The target was a YlxR domain-containing protein from Mollicutes.

Target sequence: MMKMKKILKKTNTKIYMIKNNLRKDVVSKEMLDKSALIRVVLNKNNEIFIDLTYKADGRGVYVKNDLNSVKIAKQKNLLSRGLKTKVDLSIYDELEKLFNEQN

Starting nanobody, numbered sequentially along its chain: EVQLVESGGGLVQPGGSLRLSCAASGLTFLIRILSWVRQAPGKGLEWIGRIYFFDDTFYNPSLQSLVTISRDNSKNTLYLQMNSLRAEDTATYYCARHNNGTGVMDYWGQGTTVTVSS

Structure prediction before any mutation:
Amino acid sequence: MMKMKKILKKTNTKIYMIKNNLRKDVVSKEMLDKSALIRVVLNKNNEIFIDLTYKADGRGVYVKNDLNSVKIAKQKNLLSRGLKTKVDLSIYDELEKLFNEQN
Amino acid sequence: EVQLVESGGGLVQPGGSLRLSCAASGLTFLIRILSWVRQAPGKGLEWIGRIYFFDDTFYNPSLQSLVTISRDNSKNTLYLQMNSLRAEDTATYYCARHNNGTGVMDYWGQGTTVTVSS
Repeated sequence: MMKMKKILKKTNTKIYMIKNNLRKDVVSKEMLDKSALIRVVLNKNNEIFIDLTYKADGRGVYVKNDLNSVKIAKQKNLLSRGLKTKVDLSIYDELEKLFNEQN
Repeated sequence: EVQLVESGGGLVQPGGSLRLSCAASGLTFLIRILSWVRQAPGKGLEWIGRIYFFDDTFYNPSLQSLVTISRDNSKNTLYLQMNSLRAEDTATYYCARHNNGTGVMDYWGQGTTVTVSS
């Protein structure tokens, strides 16, 4: 069972690699595919929210889709710099909640 | 813990259609990339396709016209619709969760078996 899952893991992830829609991760400054990033939007009504659809209108900033990156962004308030406005710490708490896997 | 449970398999006649379900629990379904993979008896693994949390889908080009992947976030459920089934579509079908950083499929279900036979 465990051996089979590891074999599957190695075989399948290399067959269908697609790189199309690069955005800058606010933490690493690397250009990453949007599938590896979470978008946070400032809309024209000055509302700031997490946009998992990538379709909301507004200025976007991107953070890598992992908890460690979100914690670094919170520590350094990197969303405020990327959105060019004050950002309430509550948005980072919302981002962290996305990673609660055991609920 | 993370669990993926496939269902909806069974015996179907050639030319038929079938919708498979993958119920997810213990994971943050909203931010995950999910795939369907199949393994025919005595054959290797064949990746079918994946769906991103923003609902874009990508398919194995050889299967693209035969399958549709969708998800229902309110039910934490992934679907595979298969049409015009043939004997060669006989396989065990798995859903899997990708690690968003590495892309590796790190959690797999136990599978559901589809048999296409008259």

All structures and binding effects were computed rather than measured, and they may be mistaken.

The first candidate carried R32N in CDR1, replacing an arginine that had no steady contact with the target. The change was predicted to hurt binding, and the starting design remained the incumbent. The mutant could not be placed reliably on the target, so contacts did not explain the loss, although the arginine's charge or reach may have mattered.

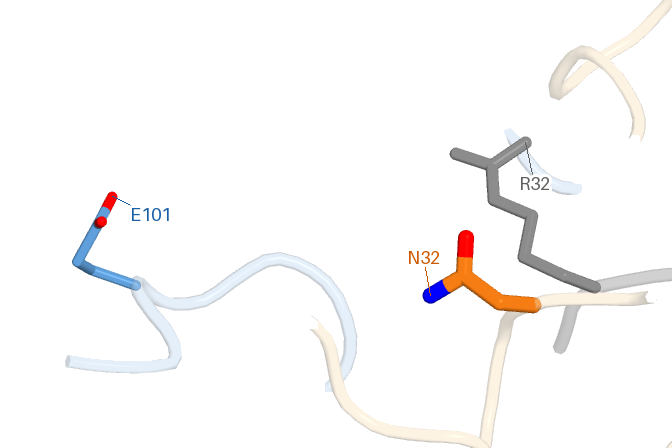
R32N is shown with target E101, the old side chain in gray, the new one in orange and the target in blue. Only one of the repeated predictions is pictured each time, with dashes for its possible hydrogen bonds; the text goes by what most predictions agree on, which may be fewer bonds.

In CDR2, F53W enlarged a ring that lay against target L52 and Y54. This binder was predicted to be comparable to the incumbent, which was retained. The tryptophan kept both partners and added target S35 in a shifted pose. Binder N100 gained a hydrogen bond to target N65, while binder T28 lost target F99, so gains and losses may have cancelled.

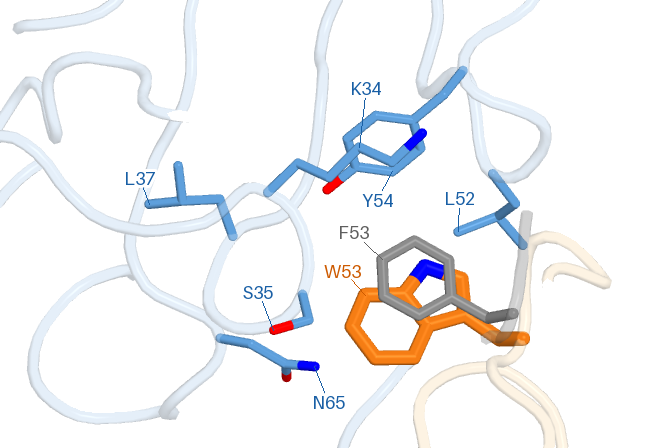
F53W is shown with target S35, L52, Y54 and N65.

Next door, Y52L substituted leucine for a CDR2 tyrosine that rested on target S35. As modeled, the mutation appeared to impair binding, and it was dropped. No dependable pose emerged. Leucine is hydrophobic but lacks tyrosine's flat ring and hydroxyl, either of which might suit a small polar partner such as serine.

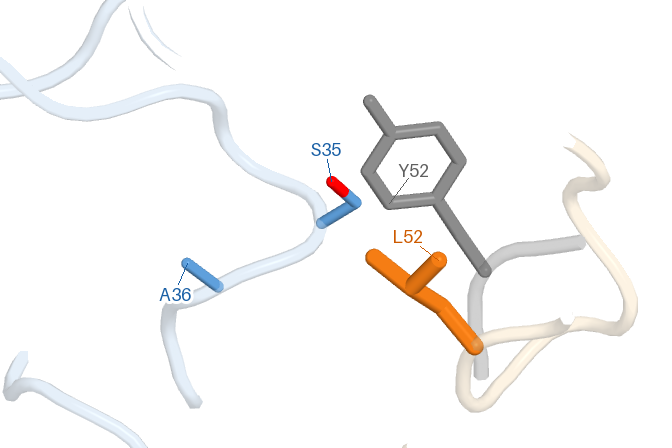
Y52L is shown beside target S35 and A36.

Y52D exchanged the same tyrosine, the partner of target S35, for a short, negatively charged side chain. The prediction was a probable impairment, and the binder's placement was again uncertain. Since neither an aliphatic nor an acidic residue could stand in for it, the retained tyrosine probably contributed through its size and aromatic shape.

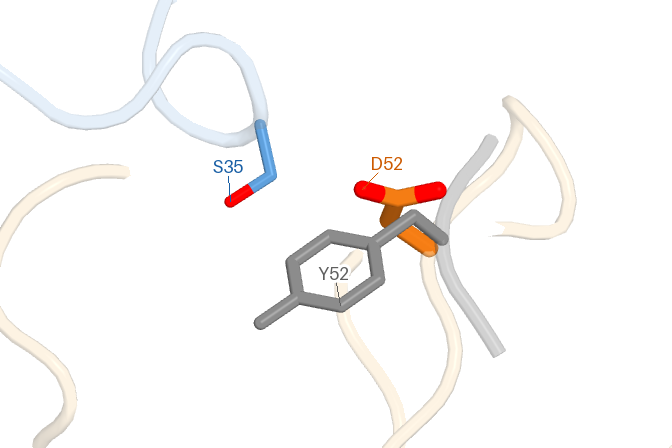
Y52D is shown beside target S35.

In CDR3, G103L added a side chain where glycine had only grazed target T13. The computed effect was favorable, and this candidate became the incumbent. The pose shifted, with the leucine settling against target M17. Leucine and methionine are both nonpolar, so burying them together was a plausible source of the gain.

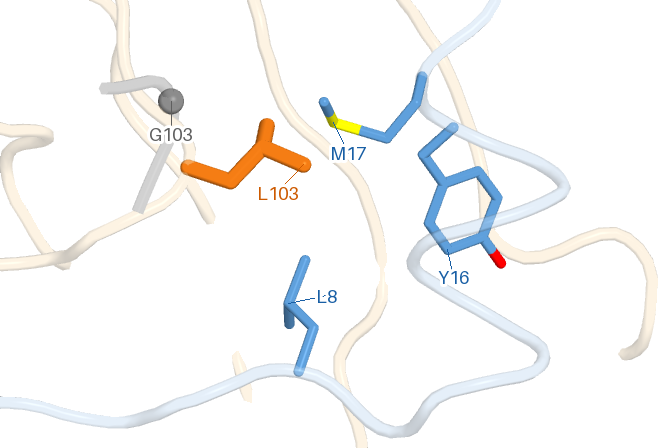
G103L is shown with target L8, Y16 and M17.

I33L rearranged the branching of a CDR1 side chain that made marginal contact with target S35. The change was predicted to hurt binding and was not kept. The leucine found no steady partner. Although binder W108 gained contact with target K5, binder I31 lost target L52, and the incumbent's salt bridges from R32 and R97 to target E101 disappeared. Because the two isomers differ mainly in shape, branching near the backbone may have helped position the loop.

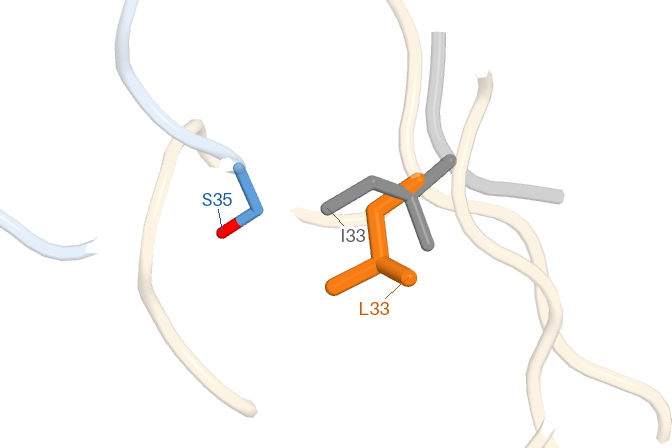
I33L is shown beside target S35.

G101W placed the largest side chain at a CDR3 glycine that brushed target S35 and A36. The resulting binder was predicted to be weaker than the incumbent and was set aside. The tryptophan lay against target A36, K64 and D66, but the pose moved, and binder R32 and R97 lost their salt bridges to target E101. Accommodating the bulky ring probably cost more than its contacts returned.

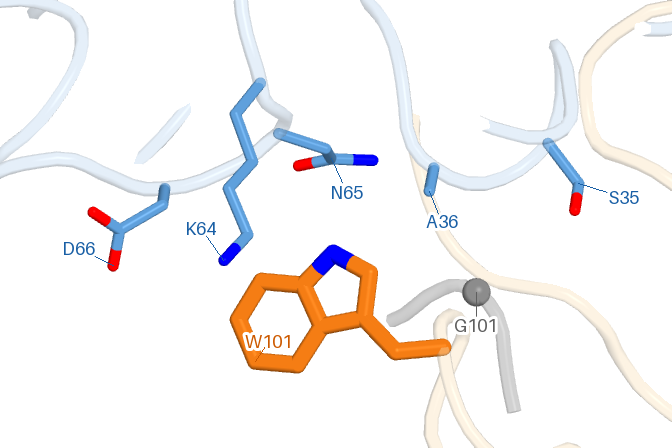
G101W is shown with target A36, K64, N65 and D66.

G101T gave the same glycine position, at the edge of target S35 and A36, a small polar side chain. In the model it appeared to impair binding, so glycine stayed. The threonine only skimmed target A36 and K64. Its hydroxyl may have been partly withdrawn from water without receiving a hydrogen bond in exchange.

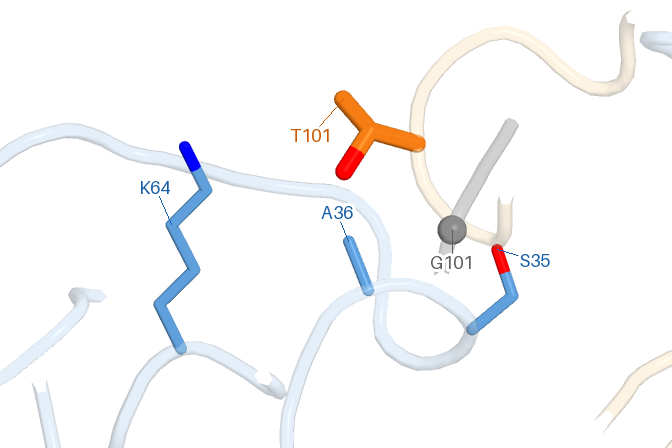
G101T is shown with target S35, A36 and K64.

R50M replaced a CDR2 arginine that, in the starting complex, formed a hydrogen bond to the backbone of target Y16. The prediction pointed to a large impairment, and the arginine was retained. No trustworthy pose was obtained for the mutant. Methionine preserves much of arginine's length but neither its charge nor its hydrogen-bond donors, which suggested that the polar tip was the important part.

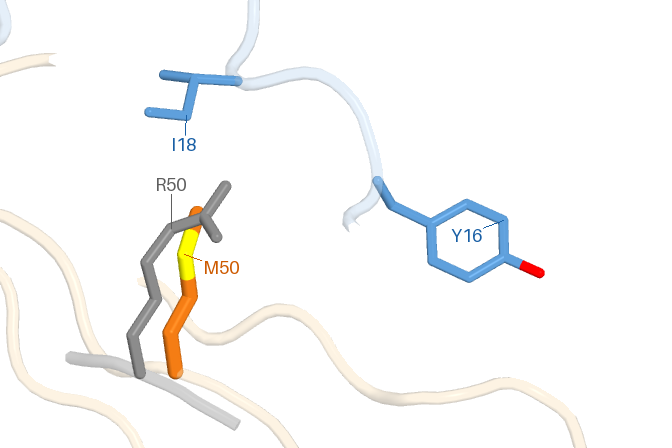
R50M is shown with target Y16 and I18.

I33T put threonine in place of the CDR1 isoleucine that lightly touched target S35. The predicted effect was favorable, and the mutation joined G103L in the incumbent. Contact with target S35 remained marginal, but the pose shifted and binder I31 came to rest against target N65. The salt bridges from binder R32 and R97 to target E101 were lost here too, so their loss alone was unlikely to explain the earlier setbacks. Unlike leucine, threonine keeps isoleucine's branch at the beta carbon, and that shape in a smaller residue may have let the loop seat better.

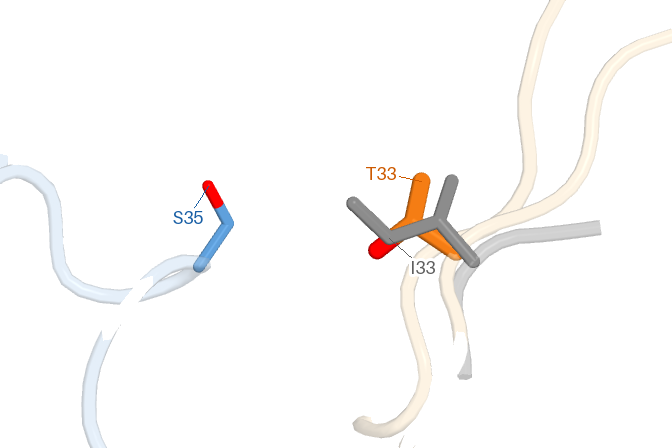
I33T is shown beside target S35.

F54Y added a hydroxyl to a CDR2 ring nestled among target K34, S35, T53 and Y54. The change was predicted to be neutral for binding, and the incumbent stood. The tyrosine kept the same partners and formed no new hydrogen bond, implying that the ring common to both residues did the work.

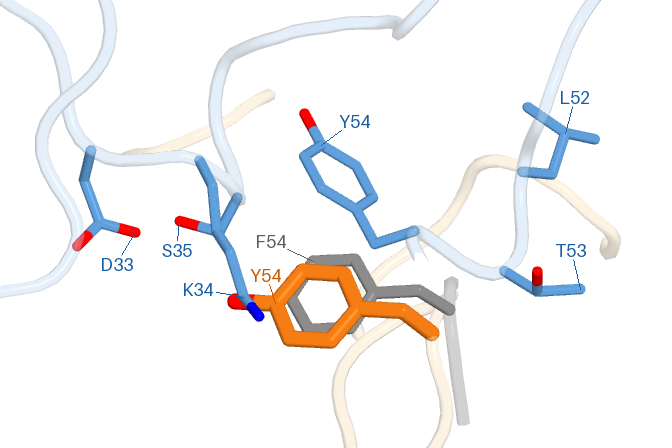
F54Y is shown among target K34, S35, T53 and Y54.

In CDR3, D106F traded an aspartate with no lasting target contact for a hydrophobic ring. This binder was computed to be weaker than the incumbent and was discarded. The phenylalanine scarcely reached target K3 and M4. Binder F58 gained contact with target Y16, but binder I31 and W108 lost their packing against target N65 and K6, respectively. The ring probably found too little surface to offset these disturbances.

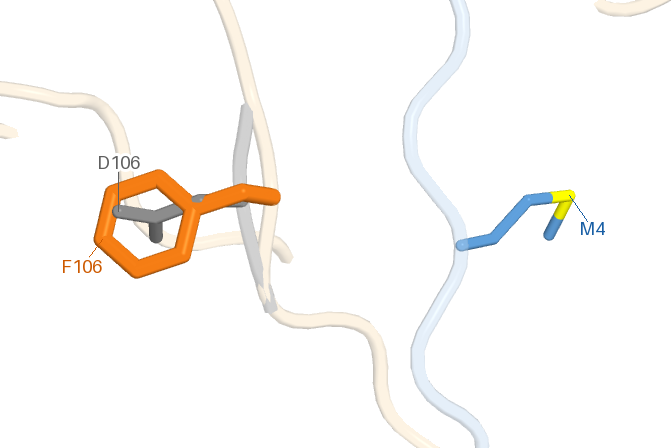
D106F is shown near target M4, with the old binder laid onto the new pose.

F53Y introduced a hydroxyl on the CDR2 phenylalanine that now lay against target S35 and Y54. As modeled, it appeared to leave binding essentially unaffected, and it was not adopted. In a shifted pose, the tyrosine kept both partners, added target L52 and hydrogen-bonded to the backbone of target L37. That bond may only have repaid the cost of removing the hydroxyl from water.

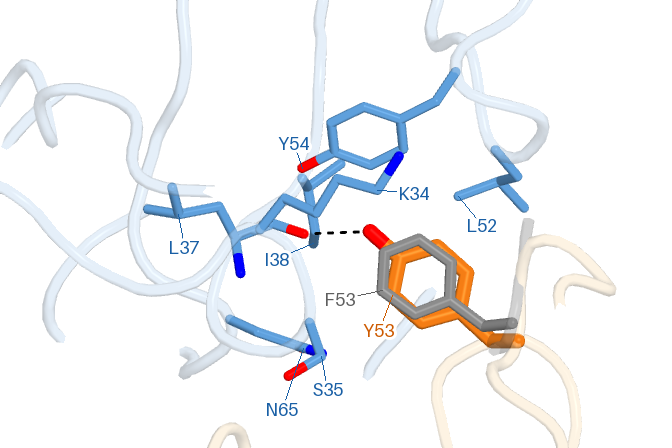
F53Y is shown with target S35, L37, L52 and Y54.

G101V installed a small, branched hydrocarbon at the CDR3 glycine that grazed target S35 and A36. The prediction pointed to a large improvement, and the mutation entered the incumbent alongside I33T and G103L. The pose moved, and the valine pressed against target K64. Binder N100 gained a hydrogen bond to target N65 and binder R32 regained its salt bridge with target E101, although binder I31 no longer packed against target N65. Valine resembles threonine without the polarity and is far smaller than tryptophan, so the site seemed to prefer a compact nonpolar group, plausibly against the lysine's hydrocarbon stem.

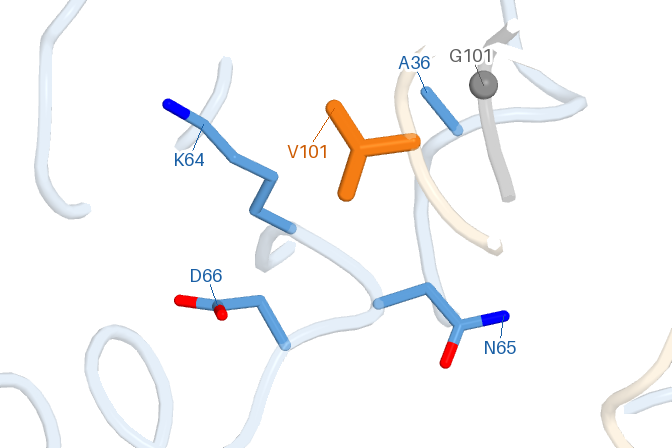
G101V is shown with target A36, K64, N65 and D66, with the old binder laid onto the new pose.

F54Y was then tested in this new background, where the CDR2 phenylalanine still touched target K34, S35, T53 and Y54. It had no appreciable predicted effect, and phenylalanine stayed. The tyrosine made the same contacts, and binder Y107 picked up target K3. Once again the hydroxyl seemed tolerated but unneeded.

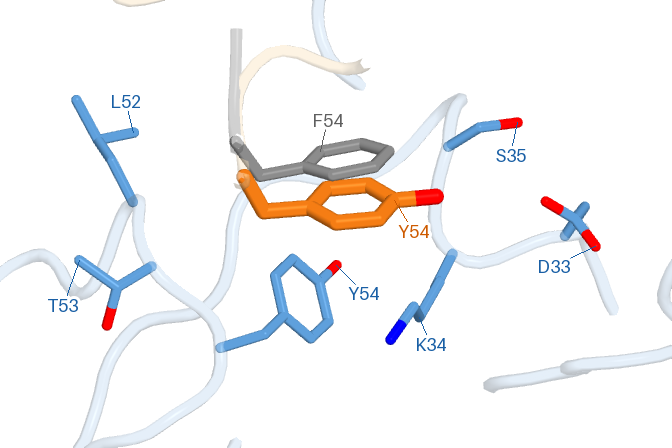
F54Y is shown with target D33, K34, S35, T53 and Y54.

F58L removed a CDR2 ring that leaned on target Y16. The change was predicted to be neutral for binding and was not carried forward. The leucine had no stable contact with the target, which suggested that the aromatic pairing had contributed little.

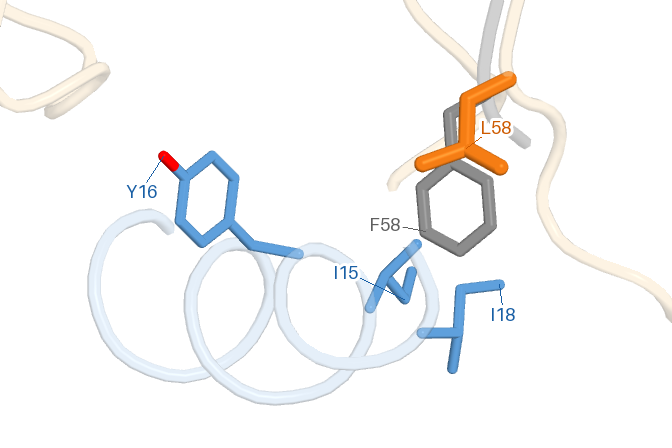
F58L is shown with target I15, Y16 and I18.

The best design overall was therefore I33T/G101V/G103L, which had a confidently modeled interface and was predicted to bind far better than the starting nanobody.

Final sequence: EVQLVESGGGLVQPGGSLRLSCAASGLTFLIRTLSWVRQAPGKGLEWIGRIYFFDDTFYNPSLQSLVTISRDNSKNTLYLQMNSLRAEDTATYYCARHNNVTLVMDYWGQGTTVTVSS

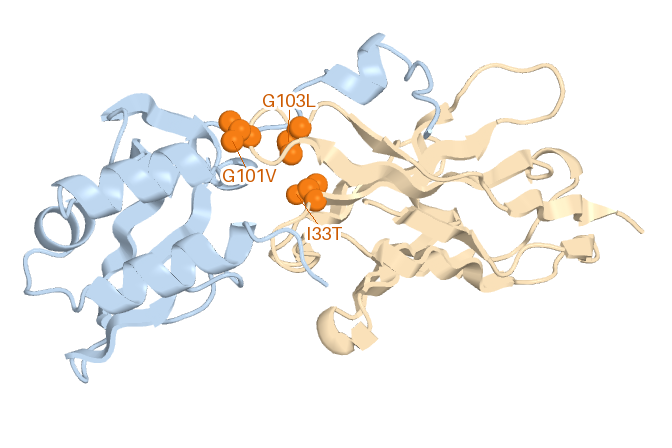
The final complex is shown with the target in pale blue, the binder in pale orange and the side chains changed by I33T/G101V/G103L as orange spheres.

Taken together, the predictions favored a binder that engaged this target with all three loops. In CDR1, binder T28, L30 and I31 covered the hydrophobic target residues L52, L98 and F99, while binder R32 paired with target E101. In CDR2, the aromatic residues at binder positions 52 to 54 lay over the surface around target S35 and Y54, and binder D56 formed a salt bridge with target K34. Framework L45, W47 and W108 of the binder met the target's N-terminal segment.

The preferred additions were nonpolar side chains in CDR3, namely a compact valine at binder position 101, against target K64, and leucine at binder position 103, although the latter's contact with target M17 did not persist in the final model. Binder position 33 did best with small, beta-branched threonine. Binder positions 53 and 54 accepted the other aromatic residues tried, and position 58 did not need its ring. The predictions argued for keeping binder R32, Y52 and especially R50, even though R50 had no evident target contact in the final model, and for avoiding leucine at binder position 33, tryptophan or threonine at 101, and phenylalanine at 106.